Mutating a nanobody against ribosomal subunit interface protein

Target, ribosomal subunit interface protein: MEIKTTGFDVLNEQDRKDFEKLSNEYSEKLLRKLKNISSLAIHLKDYSKEGKRSKYSIHARVLAPTKRDFKAEAFDWDFKRTLHKVFKKLENEIEHEFHASDEHKR

Starting nanobody, numbered sequentially: QVQLVESGGGSVQAGGSLRLSCAASGSNVFLAYMGWFRQAPGKEREGVAALSVFLGTTYYADSVKGRFTVSLDNAKNTVYLQMNSLKPEDTALYYCAAAGRYSGQPLDPSEYNYWGQGTQVTVSA

Predicted starting complex, target first:
């Protein structure tokens, strides 16, 4: 599996612990649904602006061997919430696509 | 399943440098840590350097800090260990390893699920 991350250097110690906890949880769920993953990419940006209610932008992409591409993004001021939103959206998109695909199994 | 294949081992004089490579292949596995471990004859396997795959955080044994650098090439799914200022006590069989969960103990060999076969590093005085 190809793995790519960018922008994670801005995370503080607590955010890194939160990432580890959520990643342990969601990696198990994602692997169960996908059966096989070619790549996983996560991109983080820090958008600290006056008046903004969003500090973090997280984009995630999962590529299955069938060339199907699953993407999700979320924005929030709290890192843990942003990451949870992204993983949940990604899980839901995969669930929807693979349930439709499963109806063609032999 | 993840297969790990090390390369880059060899013999070098003290003060020299070597770069180890570990190519990871396979599917259906989340990788949280990738790391380098070493075992000298008659000694226990010990952690040398590791990194968090998604976080980019690096970890080093005290004995190698400032001399060794671990890095990851995401495009090639390959982890590297750059070893500078090598000493005779660095002589060992070096293993690449990967962990499927974040444990908070990235240099503990018992936390790693996947192991390479090892590559020999020999440093002569």
């Amino acid at each position: 599996m190809e793995i790519k991350t960018t922008g994670f250097d801005v995370l503080n110690e607590q955010d890194r612990k939160d990432f580890e906890k959520l990643s342990n949880e969601y990696s198990e769920k994602l692997l169960r649904k996908l059966k096989n993953i070619s790549s996983l990419a996560i991109h983080l940006k820090d958008y600290s602006k006056e008046g903004k209610r969003s500090k973090y932008s997280i984009h995630a992409r999962v590529l299955a061997p069938t060339k199907r591409d699953f993407k999700a993004e979320a924005f929030d001021w709290d890192f843990k919430r942003t990451l949870h939103k992204v993983f949940k959206k990604l899980e839901n998109e995969i669930e929807h696509e693979f349930h439709a695909s499963d109806e063609h199994k032999r | 399943q993840v297969q790990l294949v090390e390369s880059g081992g060899g013999s070098v004089q003290a003060g020299g440098s070597l770069r180890l490579s570990c190519a990871a292949s396979g599917s259906n596995v989340f990788l949280a840590y990738m790391g380098w471990f070493r075992q000298a004859p008659g000694k226990e396997r010990e952690g040398v350097a590791a990194l968090s795959v998604f976080l980019g955080t690096t970890y080093y044994a005290d004995s190698v800090k400032g001399r060794f650098t671990v890095s990851l090439d995401n495009a090639k799914n390959t982890v590297y260990l750059q070893m500078n200022s090598l000493k005779p006590e660095d002589t060992a069989l070096y293993y690449c390893a990967a962990a499927g969960r974040y444990s908070g103990q990235p240099l503990d060999p018992s936390e790693y699920n996947y192991w390479g076969q090892g590559t020999q590093v020999t440093v002569s005085a």

All structures and outcomes here come from computational prediction, not from laboratory measurement.

1. What do the nanobody mutations L55A and G100P do? L55 in CDR2 rests against target F8, R16, F19 and E20, while G100 in CDR3 has no lasting contact. Prediction: Computed binding goes down sharply from the starting baseline, and no reliable complex emerges. Alanine probably leaves a hydrophobic patch uncovered, and proline may distort CDR3.

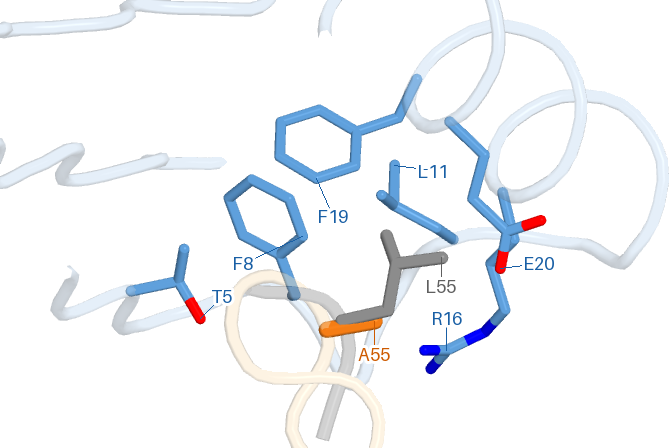
L55A, with the old side chain gray, the new one orange, and target residues including F8, R16 and F19 blue. Here and below, any dashes link polar atoms that lie close in one sampled model; the discussion ignores those that don't recur across predictions.

2. What about T57Y with Y102D? T57 in CDR2 hydrogen-bonds to target R16, and Y102 in CDR3 lies along target F19, E20, S23 and N24. Prediction: This is a much poorer predicted binder, with an uncertain placement. Aspartate may be repelled by target E20, and tyrosine may crowd position 57.

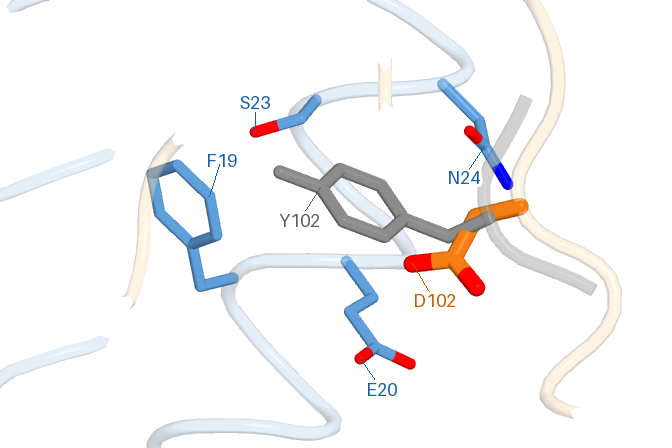
Y102D overlaid on the baseline pose, near target F19, E20, S23 and N24.

3. How do L31T and L55E fare? Binder L31 in CDR1 only grazes target M1 and I3, while L55 covers target F8 and F19. Prediction: Computed binding drops steeply, leaving no dependable contacts. Glutamate plausibly suits neither those aromatic rings nor the acidic target E20 beside them.

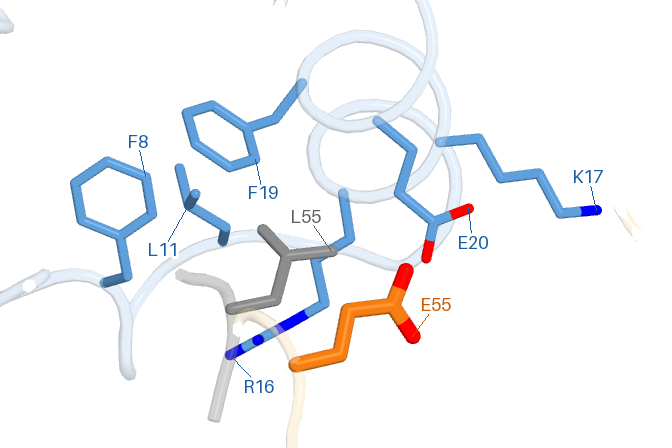
L55E beside target F8, R16, F19 and E20.

4. What if CDR1 takes F30Y and Y33F? F30 leans on target S23 and S27, and Y33 brushes target E20. Prediction: The pair is expected to reduce affinity greatly. One hydroxyl is added and another removed, but without a trustworthy structure the cause stays open.

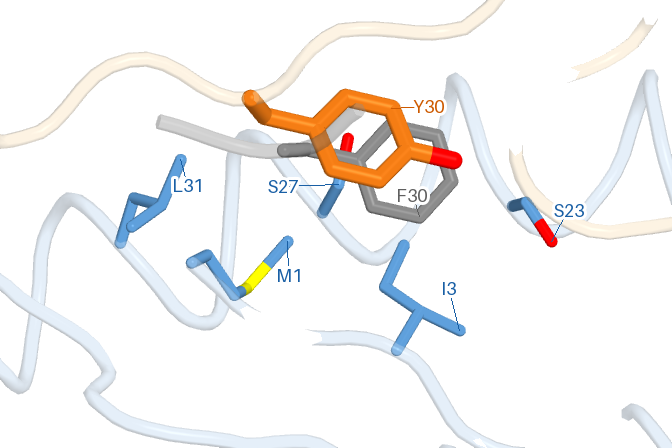
F30Y near target S23, S27 and L31.

5. What follows from G26A and L31W in CDR1? Both original residues lightly touch target M1, and binder L31 also skims target I3. Prediction: The variant is a far poorer predicted binder, with no settled pose. Such faint contacts do not explain the loss, though larger side chains may disturb the loop.

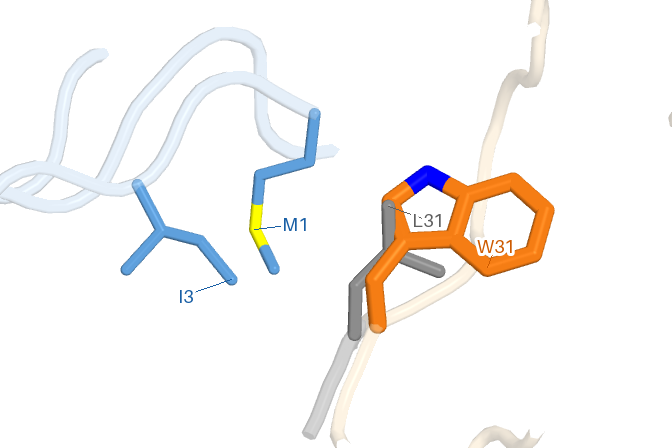
Binder L31W beside target M1 and I3.

6. How does L55I do alongside R101N? L55 sits against target F8 and F19, and R101 in CDR3 meets target N24. Prediction: Computed binding goes far down, and the new contacts are unclear. Isoleucine stays hydrophobic, so its branching may fit badly, or losing the arginine may be responsible.

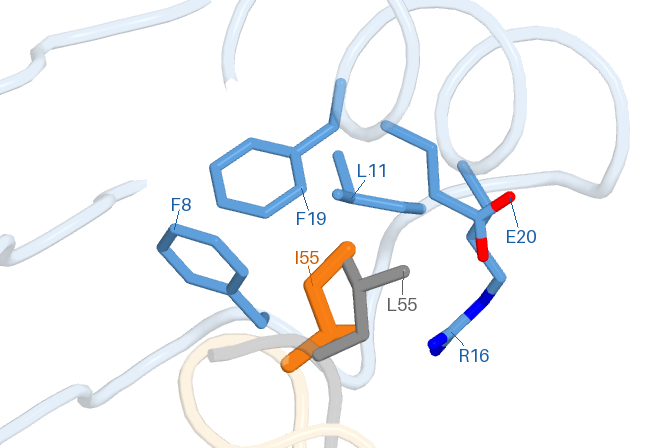
L55I overlaid on the baseline pose, near target F8, R16 and F19.

7. What happens with S27L and L55W? Binder S27 in CDR1 hydrogen-bonds to target N36, and L55 lies among target F8, R16, F19 and E20. Prediction: A large reduction in affinity is expected, with no clear binding mode. Leucine's side chain cannot hydrogen-bond, and tryptophan may be too bulky at 55.

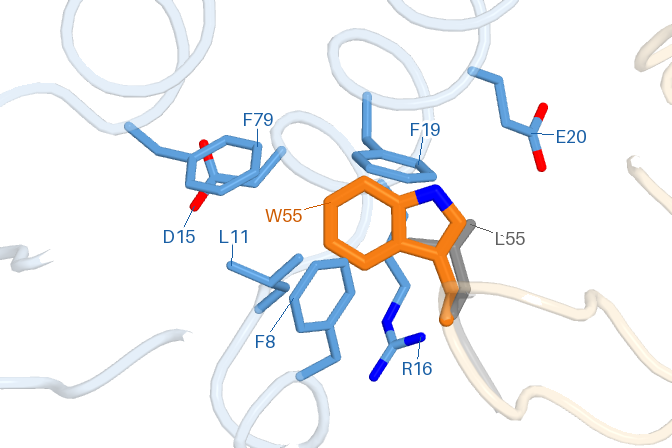
L55W overlaid on the baseline pose, near target F8, L11 and F19.

8. What if CDR2 receives F54Y and L55G? F54 nestles among target I3, T5, F19, L40 and I42, next to the patch L55 covers. Prediction: Computed binding falls heavily, and the nanobody cannot be placed reliably. A hydroxyl may be costly in this largely nonpolar site, while glycine removes the leucine side chain entirely.

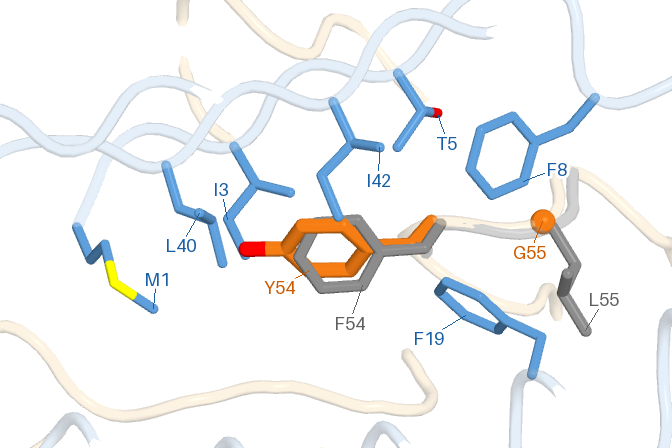
F54Y and L55G overlaid on the baseline pose, near target I3, F8, F19 and I42.

9. How do S27N and Y102K compare with the baseline? Binder S27 bonds to target N36, and Y102 covers target helix residues F19, E20, S23 and N24. Prediction: They give a much poorer predicted binder with ill-defined contacts. Flexible lysine may be a weak substitute for a broad ring.

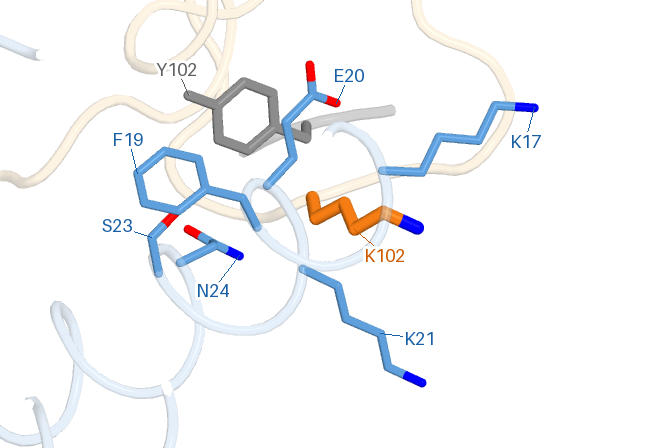
Y102K beside target E20, K21, S23 and N24.

10. What comes of T57K with Y102F? T57 bonds to target R16, and Y102 rests on the same helix. Prediction: Computed binding goes down, though less than in the preceding variants, and the pose is uncertain. Lysine may repel target R16, or the tyrosine hydroxyl may matter.

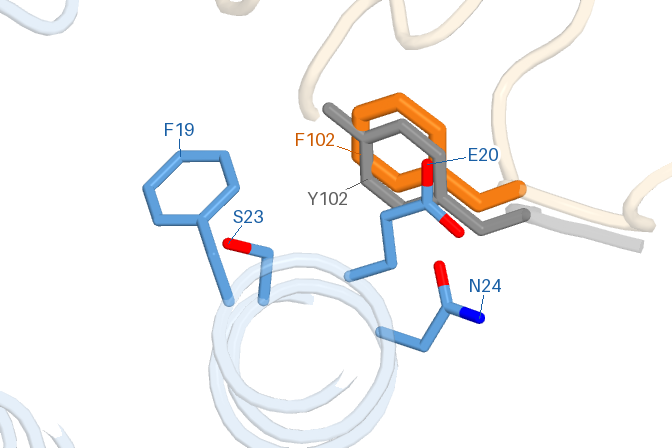
Y102F beside target F19, E20, S23 and N24.

11. What do N28Q and L31N do in CDR1? N28 touches target N36 and hydrogen-bonds to the backbone of target K35, while binder L31 grazes target M1 and I3. Prediction: Expected affinity is greatly reduced, with no reliable complex. Glutamine may overreach the backbone bond, though L31N could also contribute.

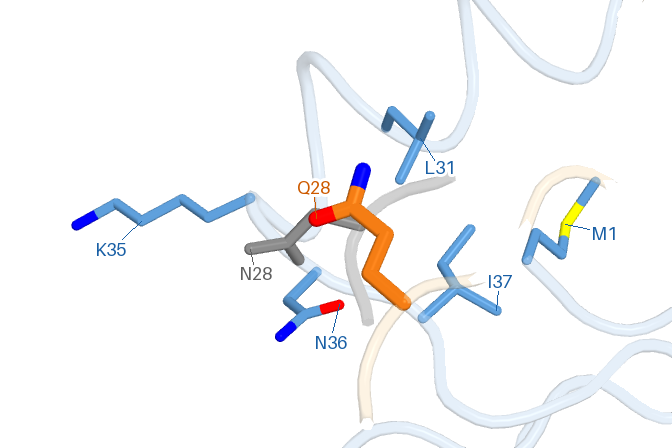
N28Q near target K35, N36 and I37.

12. What about S27N with F30I? Binder S27 bonds to target N36, and F30 leans on target S23 and S27. Prediction: This is a better predicted binder and becomes the baseline. N27 rests against target N36, while I30 reaches target M1, S27, L31, I37 and L40. That added hydrophobic contact may explain the gain, although neither mutation is tested alone.

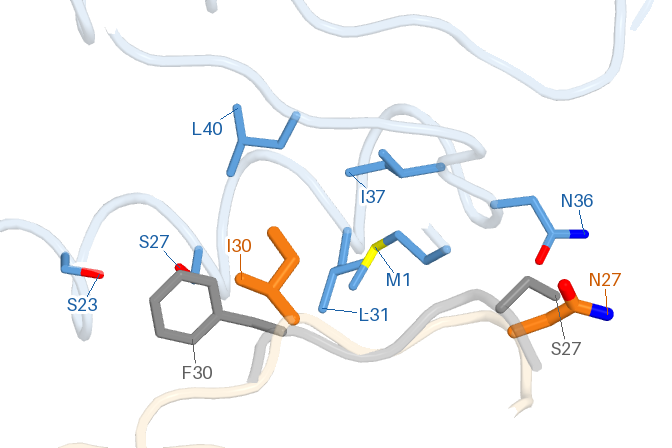
Binder F30I and S27N among target M1, L31, N36, I37 and L40.

13. How do L55A and G100P fare on this new baseline? L55 still covers target F8, R16, F19 and E20, and G100 still lacks a stable partner. Prediction: Computed binding again goes down sharply, with no dependable pose. The CDR1 changes apparently cannot offset a shortened side chain at 55, a stiffened CDR3, or both.

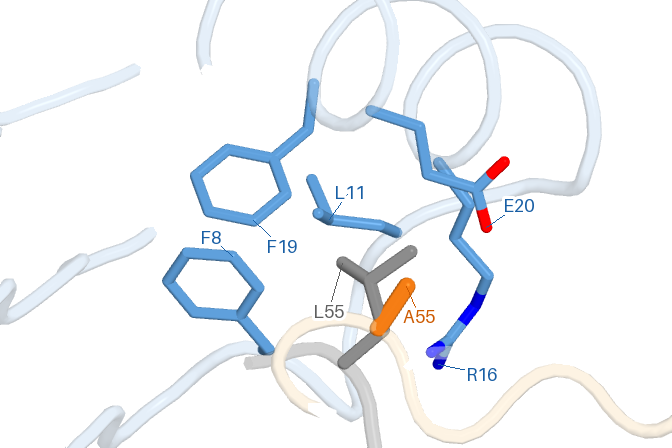
L55A beside target F8, L11, R16 and F19.

14. What happens with I30A and F54W? I30 contacts target M1, S27, L31, I37 and L40, and F54 contacts target I3, T5, F19, L40 and I42. Prediction: Computed binding goes up, and both mutations are carried forward. A30 meets target S27 and E28, while W54 adds target S23, N24 and S27 but leaves I42. Binder S52 now hydrogen-bonds to target E20, the G100 backbone bonds to target N24, and Y102 touches target K21. Binder V53, T57 and N77 lose their contacts with target I3, R16 and M1, respectively. Redistributing bulk may let the nanobody settle differently against the helix.

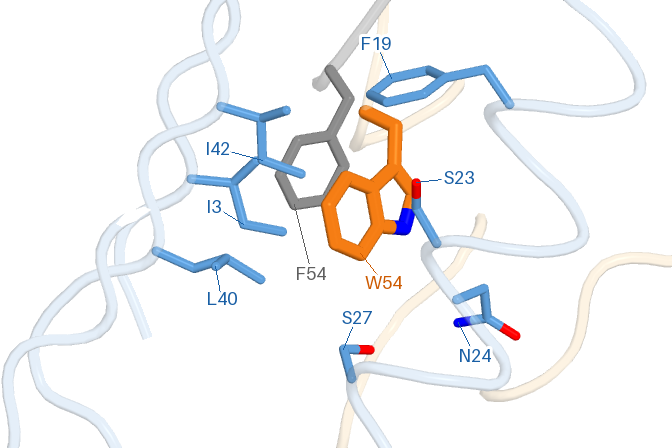
F54W among target I3, F19, S23, N24 and L40.

15. What if CDR2 takes S52T and W54F? S52 hydrogen-bonds to target E20, and W54 lies against target I3, F19, S23, N24, S27 and L40. Prediction: The pair is expected to enhance affinity and joins the baseline. T52 keeps the bond and also presses against target E20, perhaps through its extra methyl group. F54 regains target I42 and gives up target S27. Binder A32 now touches target N24, and the L55 backbone bonds to target E20. Tryptophan thus seems unnecessary for reaching target S23 and N24, though the gain cannot be assigned to either mutation.

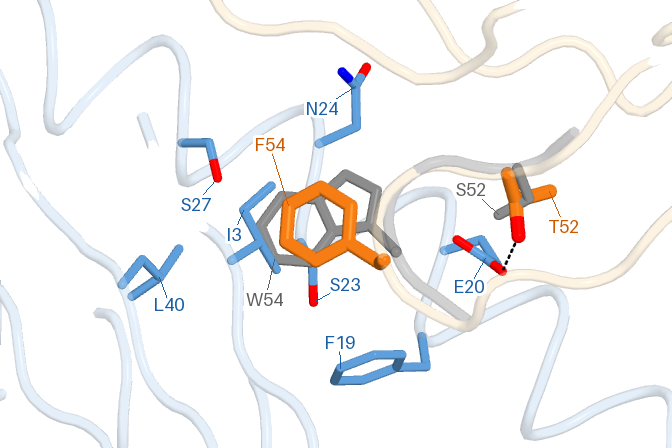
W54F and S52T near target I3, F19, E20 and N24.

16. What do N28Q and A32S do in CDR1? N28 now hydrogen-bonds to target N36 and the backbones of target M1 and I37, and touches target L31. A32 rests on target N24. Prediction: The variant is a far poorer predicted binder. Q28 only brushes target L31, S32 scarcely reaches target N24, and the Y102 backbone loses its bond to that residue. The longer glutamine probably misplaces its amide, and serine may suit the contact less well than alanine.

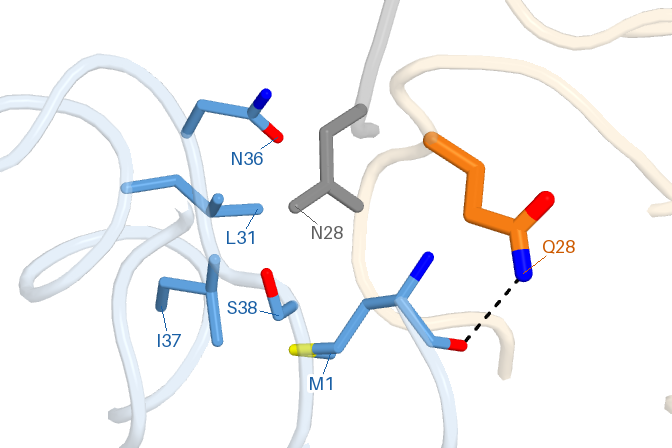
N28Q near target M1, L31, N36 and I37.

The best design is variant 15, a far better predicted binder than the start, carrying S27N, F30A and S52T: QVQLVESGGGSVQAGGSLRLSCAASGNNVALAYMGWFRQAPGKEREGVAALTVFLGTTYYADSVKGRFTVSLDNAKNTVYLQMNSLKPEDTALYYCAAAGRYSGQPLDPSEYNYWGQGTQVTVSA

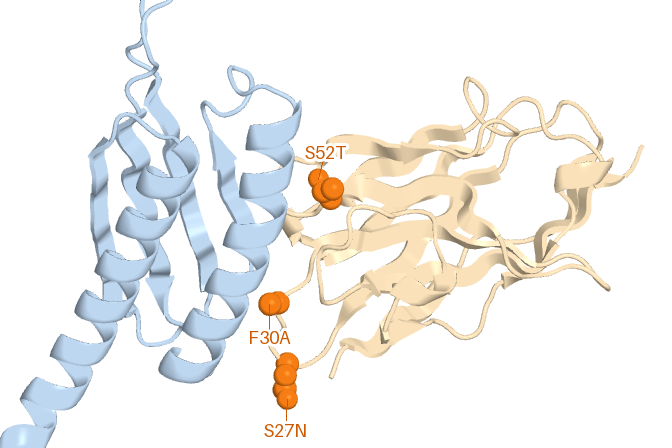
The final complex, with the target pale blue, the binder pale orange, and side chains that differ from the start as orange spheres.

What does this target want from a binder? The predictions favor a hydrophobic center in CDR2, with phenylalanine at 54 against target I3, F19, L40 and I42, and leucine at 55 over target F8 and F19. Tryptophan is also accommodated at 54, at least alongside A30.

Around that center, they favor short polar side chains: N28 bonding to target M1, N36 and I37, T52 to target E20, and T57 to target R16. Small alanines at 30 and 32 fit against the helix, and isoleucine also serves at 30. In CDR3, R101 forms a salt bridge with target E28, Y102 lies on target E20 and K21, and the G100 and Y102 backbones bond to target N24.

The predictions disfavor variants that replace L55 or Y102, lengthen N28 to glutamine, or put tyrosine at 30 or 54. Because every variant pairs two mutations, these cautions about single positions remain inferences.